Researcher: The target is a RelE/StbE family mRNA interferase toxin from a type II toxin-antitoxin system of Desulfuromonadia: MSFRIIWHKGALNDLKQLDKPVRGRIFEKVETYLSQNPASIGKPLKENLAGMFRYRYGDYRVIYVLDLTDQTMTILEVGHRRAVYRR

The starting nanobody, numbered sequentially rather than by an antibody scheme, is: QVQLVESGGGSVQAGGSLRLSCAASGYMSKFDAIGWFRQAPGKEREGVAALIRPIDITYYADSVKGRFTVSLDNAKNTVYLQMNSLKPEDTALYYCAAKRPDNPVSLQKDDFAYWGQGTQVTVSA

The two are predicted to dock like this:
């Protein structure tokens, strides 16, 4: 059914740097919308980022991976679309 | 061991208010999430409101937004649910629940490890 979400420590720290209203909206969207169909809603990344997915929410991007066997998704990064290119 | 004890349930008429309390045995400020679920007869238990401590946000179900407020009193190690403008459809057994500081951070009931016994809220038309 829906995927179980694991928030990597880095992604939680990324959220804390956002203004509280945006932080809450992104968190809710990931937990209640993206988790239902994360392979379909997000875009798979390619090349050196193969195996990862990207979900866009306004000017923000959420980067995650899926484990289809365990039906889990791990949120790796959240950031403004320009800032996400850092490392 | 962590114990959660709810109180403040009761009967009120529609439009009324109640404040639920959940006292913890000492770990409240350490949980990743603590909040409220409810279960009406014949329905599945659903999330109502929660504090998500790692990112300092509050979650509310759409059915209660604007009417319910969750808050934490760290000094008393107690979380509250202020329920205003109560409706008959709010009638349910209300549970306090808490999630360990481990990953993942989630509001799904399967991820909550600690539960109170529940307190009944009944709202008459």
């Amino acid at each position: 059914m829906s995927f179980r979400i694991i928030w990597h420590k880095g992604a939680l720290n990324d959220l804390k740097q956002l203004d509280k209203p945006v932080r809450g909206r992104i968190f809710e969207k990931v937990e209640t919308y993206l988790s239902q169909n994360p392979a379909s809603i997000g875009k798979p990344l390619k090349e050196n980022l193969a195996g990862m997915f990207r979900y866009r929410y306004g000017d923000y991007r959420v980067i995650y991976v899926l484990d289809l066997t365990d039906q889990t998704m791990t949120i790796l990064e959240v950031g403004h679309r320009r800032a996400v290119y850092r490392r | 061991q962590v114990q959660l004890v709810e109180s403040g349930g009761g009967s009120v008429q529609a439009g009324g208010s109640l404040r639920l309390s959940c006292a913890a045995s000492g770990y409240m400020s350490k949980f990743d999430a603590i909040g409220w679920f409810r279960q009406a007869p014949g329905k599945e238990r659903e999330g109502v409101a929660a504090l998500i401590r790692p990112i300092d946000i509050t979650y509310y179900a759409d059915s209660v937004k604007g009417r319910f407020t969750v808050s934490l009193d760290n000094a008393k190690n107690t979380v509250y649910l202020q329920m205003n403008s109560l409706k008959p459809e709010d009638t349910a057994l209300y549970y306090c629940a808490a999630k360990r500081p481990d990953n993942p951070v989630s509001l799904q009931k399967d991820d909550f490890a600690y539960w109170g016994q529940g307190t009944q809220v009944t709202v008459s038309a």

Modeller: All structures and binding effects here are computed predictions, not laboratory measurements.

Researcher: What do the binder edits I57K, Y59L and D111R do together?

Modeller: Predicted affinity is far lower. In the starting binder, CDR2 residue I57 rests against target R23, G24 and F27, Y59 grazes target E28, and CDR3 residue D111 forms a salt bridge with target R4. The mutant cannot be placed reliably. Positive charges beside target arginines may be unfavorable, but no edit can be singled out.

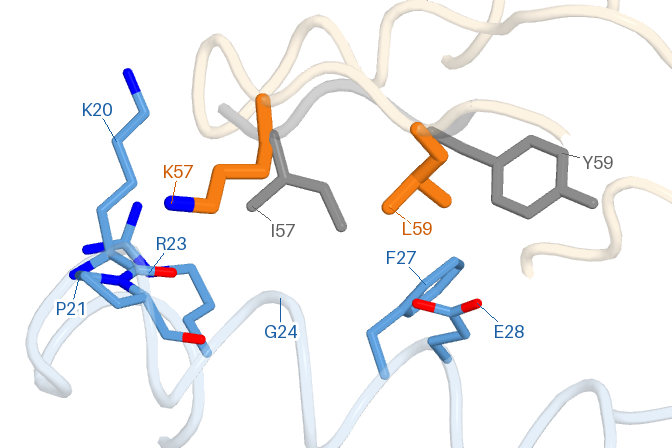
I57K and Y59L, overlaid on the earlier pose near target R23, F27 and E28, with old side chains gray, new ones orange and target residues blue. The close-ups each come from a single predicted structure, whose polar contacts are dashed; some don't hold up in repeat predictions, and the text doesn't count them.

Researcher: What about P104V with S106R, in CDR3?

Modeller: The pair lowers predicted affinity. Binder P104 originally lies against I5 and I6 on a target strand, while S106 only brushes target E31. With no dependable pose for the mutant, the cause stays open.

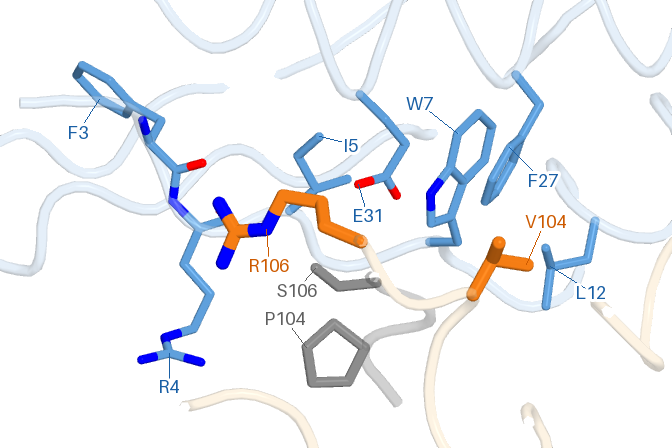
P104V and S106R, overlaid on the earlier pose near target R4, I5, W7 and E31.

Researcher: And I55M alone, in CDR2?

Modeller: Predicted affinity is much lower. Binder I55 nestles among target L12, L15, K16 and F27, and its backbone hydrogen-bonds to target R23. The mutant's placement is uncertain. Methionine is also hydrophobic, so this hollow may prefer isoleucine's compact, branched shape to a longer, flexible chain.

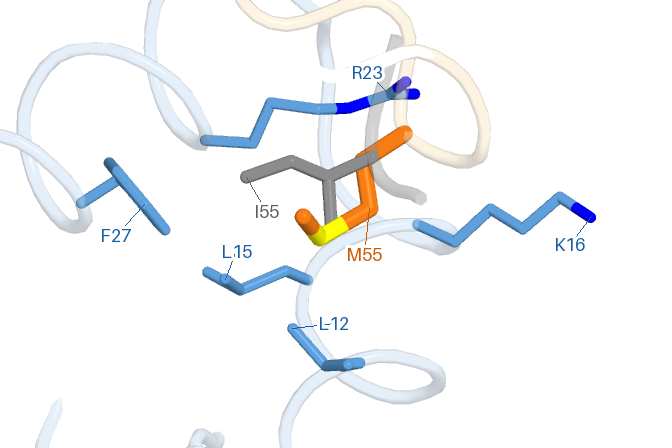
I55M among target L12, L15, K16, R23 and F27.

Researcher: How does I57Q fare?

Modeller: It gives far lower predicted affinity, and the starting design remains the current lead. Binder I57 covers target G24 and F27, beside R23, whereas the mutant finds no convincing pose. A polar amide is probably a poor match for that largely nonpolar patch of helix.

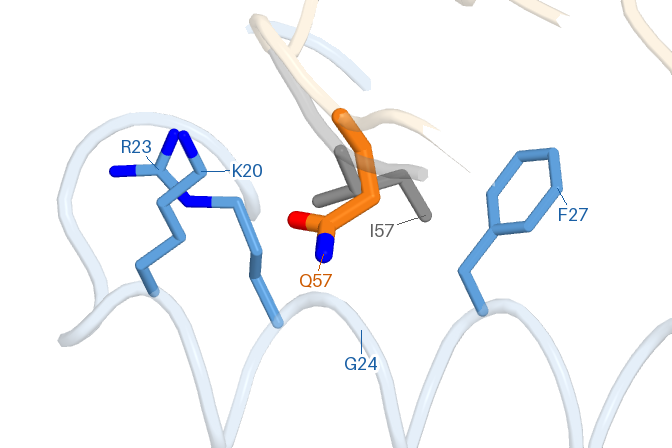
I57Q beside target R23, G24 and F27.

Researcher: What happens with I57L, P104T and V105I?

Modeller: Predicted affinity is higher, and this mutant becomes the current lead. Binder L57 keeps target G24 and F27 but leaves R23, and T104 keeps target I6 but leaves I5. Binder I105 retains target L12, trades packing against F27 for W7, and hydrogen-bonds to W7 backbone to backbone.

Elsewhere, binder Y59 settles against target F27 and E31, and N103 pairs backbones with target K9, though I55 loses target K16. CDR3 may fit the target strand better, but the credit belongs to the edits as a group.

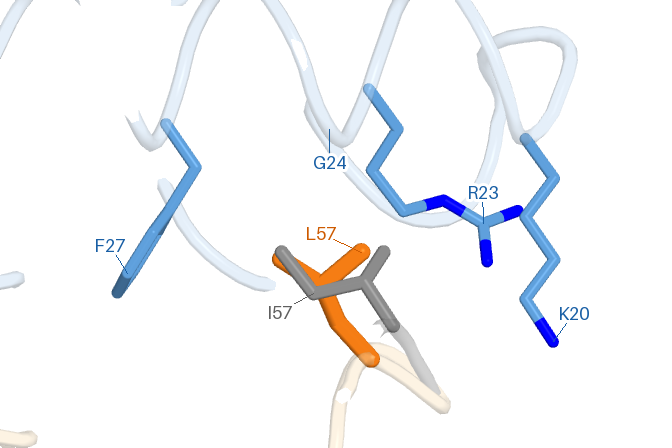
I57L beside target R23, G24 and F27.

Researcher: What does Y59Q do to that design?

Modeller: It lowers predicted affinity. Binder Q59 still touches target F27 but lacks tyrosine's contact with target E31. The broad aromatic ring seems better able to span both residues, a helical turn apart.

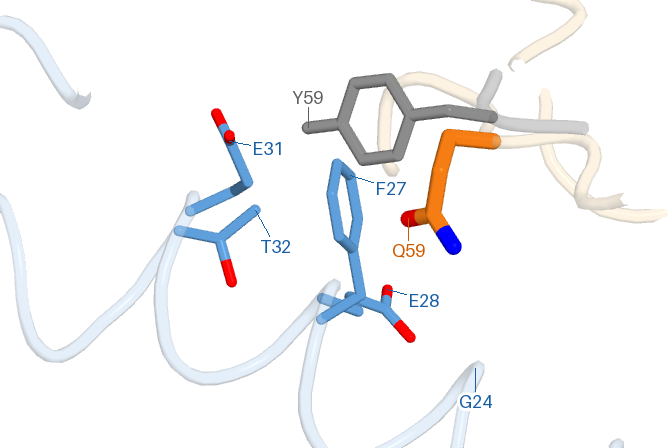
Y59Q near target F27, E28 and E31.

Researcher: And Y59I together with I105V?

Modeller: Predicted affinity is lower here too. Binder I59 keeps target F27 and loses E31. Binder V105 keeps target L12 and the backbone bond to W7, but no longer packs against W7. Either loss could contribute.

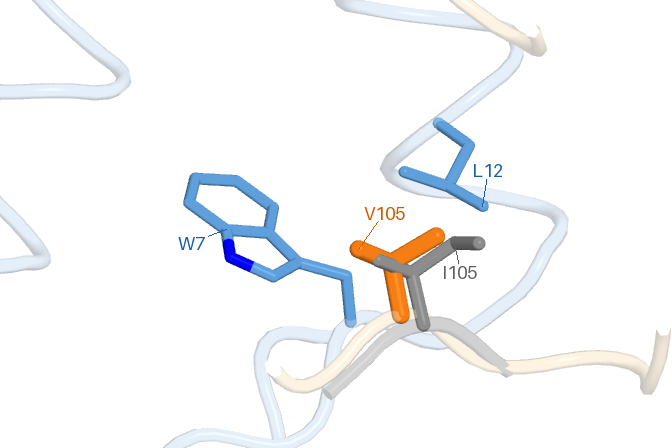
I105V beside target W7 and L12.

Researcher: Suppose I105V comes with D111G instead?

Modeller: Predicted affinity is about unchanged, so the current lead stays. Binder V105 again gives up packing against target W7. Glycine removes the salt bridge from binder position 111 to target R4, but neighboring binder D110 takes it over, which may compensate. Valine's tolerance here suggests that Y59I is the costlier edit in the previous mutant.

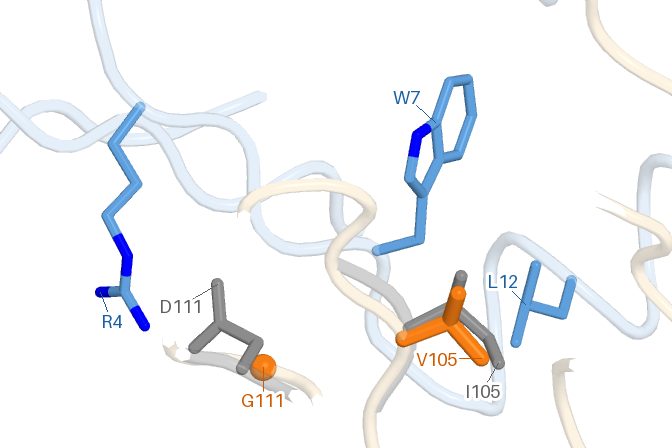
I105V and D111G with target R4, W7 and L12.

Researcher: What comes of I55N, D56T and L107W?

Modeller: Predicted affinity falls steeply. In the current lead, binder I55 contacts target L12, L15 and F27, D56 forms a salt bridge with target K20, and CDR3 residue L107 leans on target F27. No trustworthy pose emerges for the mutant. Polarity in a hydrophobic hollow, a lost charge and added bulk are all plausible causes.

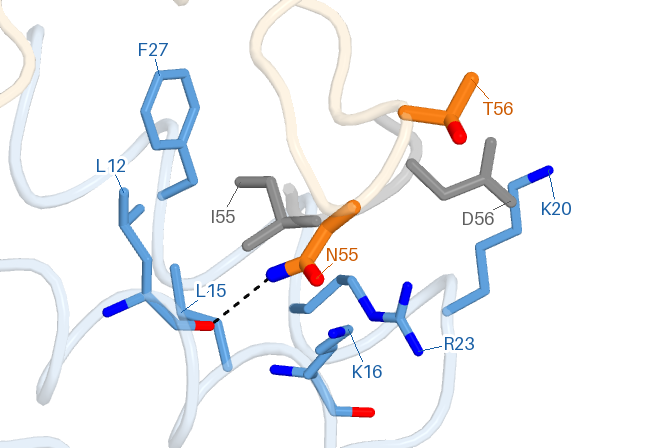
I55N and D56T near target L12, L15, K20 and F27.

Researcher: How about N103F, in CDR3?

Modeller: Predicted affinity is far lower. Binder F103 still lies against target K9, but asparagine's backbone pairing with K9 is gone, and binder Y59 loses target E31. The bulky ring may push the loop out of position: a side chain can disrupt a bond that only the backbone makes.

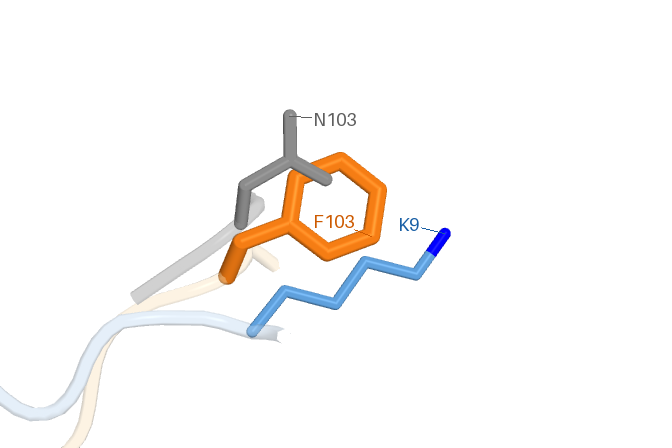
N103F beside target K9.

Researcher: What about P54V with N103D?

Modeller: The pair raises predicted affinity and is carried into the current lead. Binder D103 preserves the packing and backbone bond with target K9 and adds a salt bridge to it. In CDR2, V54 only skims target L12 and K16, much as proline skims K16. Binder I55 regains target K16, T104 gains target H8, and the bridge to target R4 passes from binder D111 to D110.

Aspartate offers asparagine's size with a charge complementary to lysine. That is a plausible explanation, although neither edit appears alone.

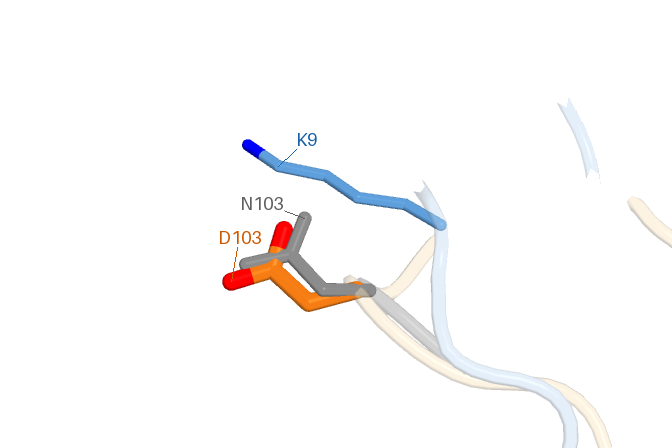
N103D beside target K9.

Researcher: What does L107I do?

Modeller: Predicted affinity comes out lower. Binder I107 keeps leucine's contact with target F27 and adds E31, while binder Y59 gains target E28. These contacts do not explain the decline.

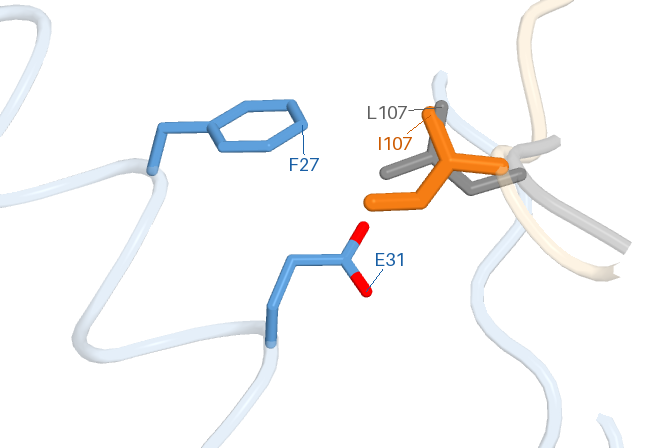
L107I beside target F27 and E31.

Researcher: And T104V combined with L107I?

Modeller: That mutant has far lower predicted affinity. Binder I107 again touches target F27 and E31, while V104 holds target I6 but loses H8. The bridge to target R4 returns from binder D110 to D111. Since L107I alone costs less, T104V probably adds to the damage. Valine resembles threonine in shape, so the hydroxyl may matter beside this strand.

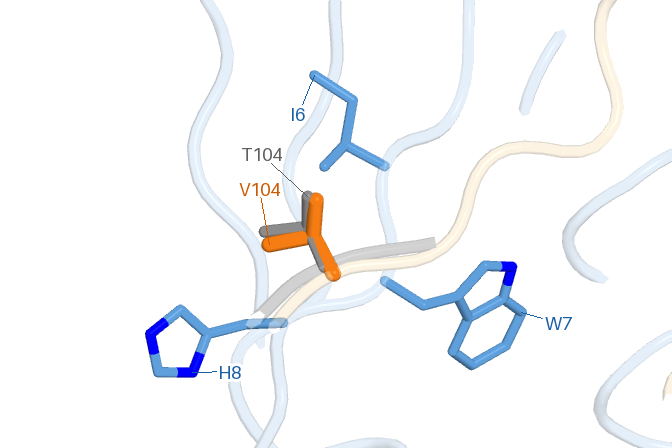
T104V near target I6, W7 and H8.

Researcher: How does T58E, in CDR2, turn out?

Modeller: Predicted affinity is higher, making this the current lead. Binder T58 has no persistent target contact, whereas E58 forms a salt bridge with target K20, already the partner of binder D56. Glutamate's reach and negative charge likely account for the gain. It comes despite some lost packing: binder I55 leaves target L15 and K16, and Y59 exchanges target T32 for E28.

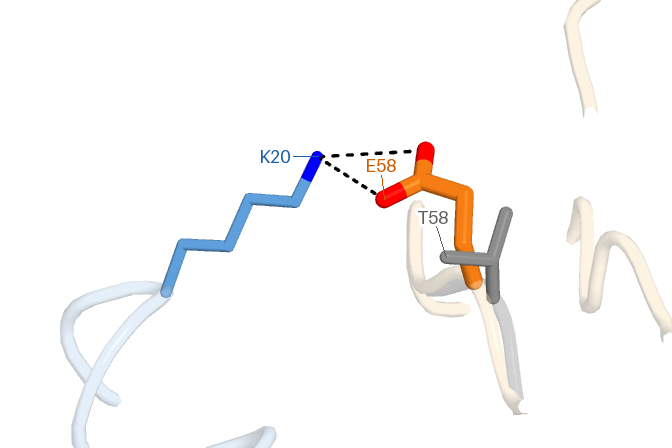
T58E beside target K20.

Researcher: What follows from D102G with L107I?

Modeller: Lower predicted affinity. Binder position 102, in CDR3, makes no stable target contact with either residue. Binder I107 keeps target F27 and adds packing and a backbone hydrogen bond to E31. Binder I55 and T104 also gain contacts, but Y59 loses target F27 and E31, and D56 loses its backbone bond to target K20. Those losses may outweigh the gains, and the share due to D102G is unclear.

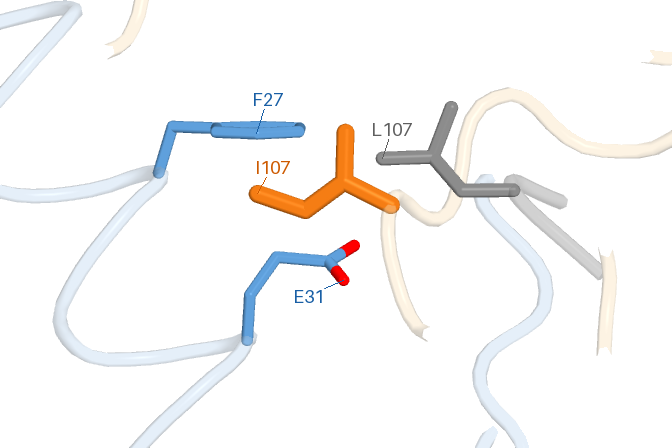
L107I with target F27 and E31.

Researcher: What about R53L and Q108A?

Modeller: Predicted affinity is essentially level, and neither edit is kept. Binder position 53, in CDR2, has no lasting target contact before or after. In CDR3, A108 touches target R4 as glutamine does, suggesting that the amide contributes little.

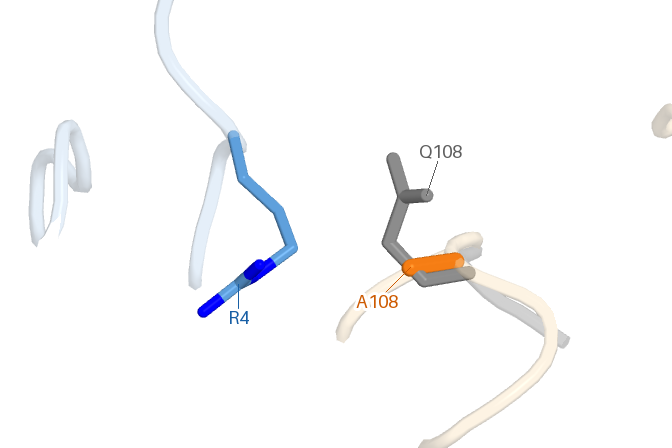
Q108A beside target R4.

Researcher: And D56V with L107W?

Modeller: Together they sharply lower predicted affinity. Binder V56 loses aspartate's salt bridge and backbone bond to target K20, and its backbone bonds to target R23 instead. Binder W107 reaches target W7 as well as F27, and other contacts appear, but Y59 loses target E31. The missing charge, crowding by tryptophan, or both could be responsible.

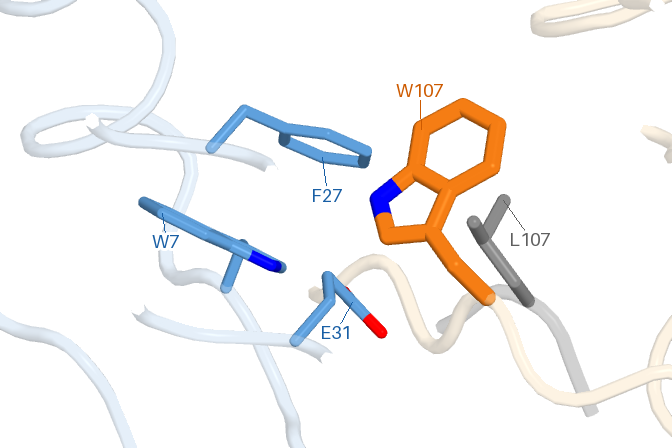
L107W among target W7, F27 and E31.

Researcher: What is the effect of D103Y?

Modeller: Predicted affinity is much lower. Binder Y103 merely rests against target K9, without aspartate's salt bridge or backbone pairing. Binder D56 also loses its bonds to target K20, and Y59 loses target F27, although I55 and I105 gain packing. As with phenylalanine, a large ring here seems to disturb the loop's alignment.

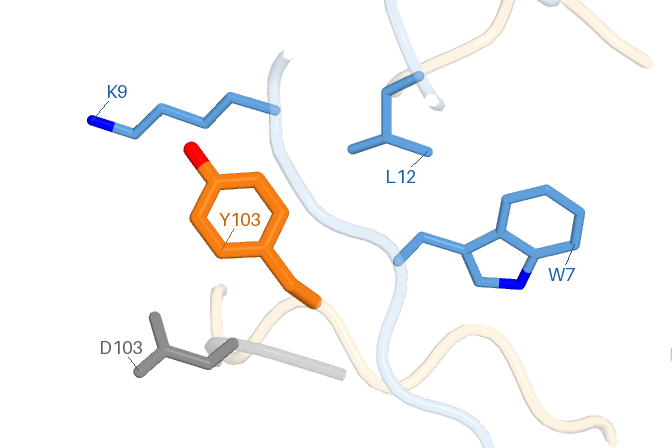
D103Y near target W7, K9 and L12, with the old binder overlaid on the new pose.

Researcher: Which design is best overall?

Modeller: The one carrying P54V, I57L, T58E, N103D, P104T and V105I. Its predicted affinity is far higher than the starting design's, with moderate confidence in the modelled interface. Its sequence is: QVQLVESGGGSVQAGGSLRLSCAASGYMSKFDAIGWFRQAPGKEREGVAALIRVIDLEYYADSVKGRFTVSLDNAKNTVYLQMNSLKPEDTALYYCAAKRPDDTISLQKDDFAYWGQGTQVTVSA

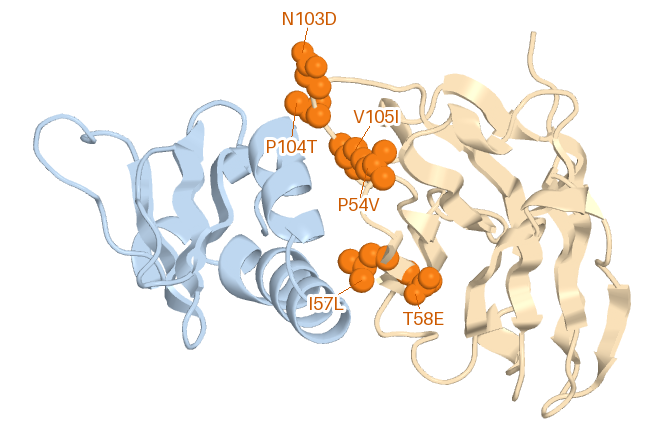
The whole final complex, with the target pale blue, the binder pale orange and side chains that differ from the start as orange spheres.

Researcher: What does this target want from a binder?

Modeller: The predictions favor closely fitted hydrophobic side chains around target L12 and F27. On the binder, that means isoleucine at 55, leucine at 57 and 107, tyrosine at 59, and isoleucine or perhaps valine at 105, with I52 also touching target F27. They favor CDR3 backbone pairing with target W7 and K9, supported by a small polar residue at binder 103 and threonine at 104.

Around that core, they favor acids facing the target's lysines: binder D103 for target K9, and binder D56 and E58 for target K20. Binder positions 53, 108 and 111 look more tolerant, though only in paired edits.

They disfavor methionine at binder 55, polar residues at 57, smaller replacements for Y59, aromatic rings at 103 and isoleucine at 107. Tryptophan at 107 and loss of the acid at 56 are also suspect, but never appear separately. Extra contacts alone do not ensure higher predicted affinity, so preserving shape, backbone pairing and complementary charge appears to be the better guide.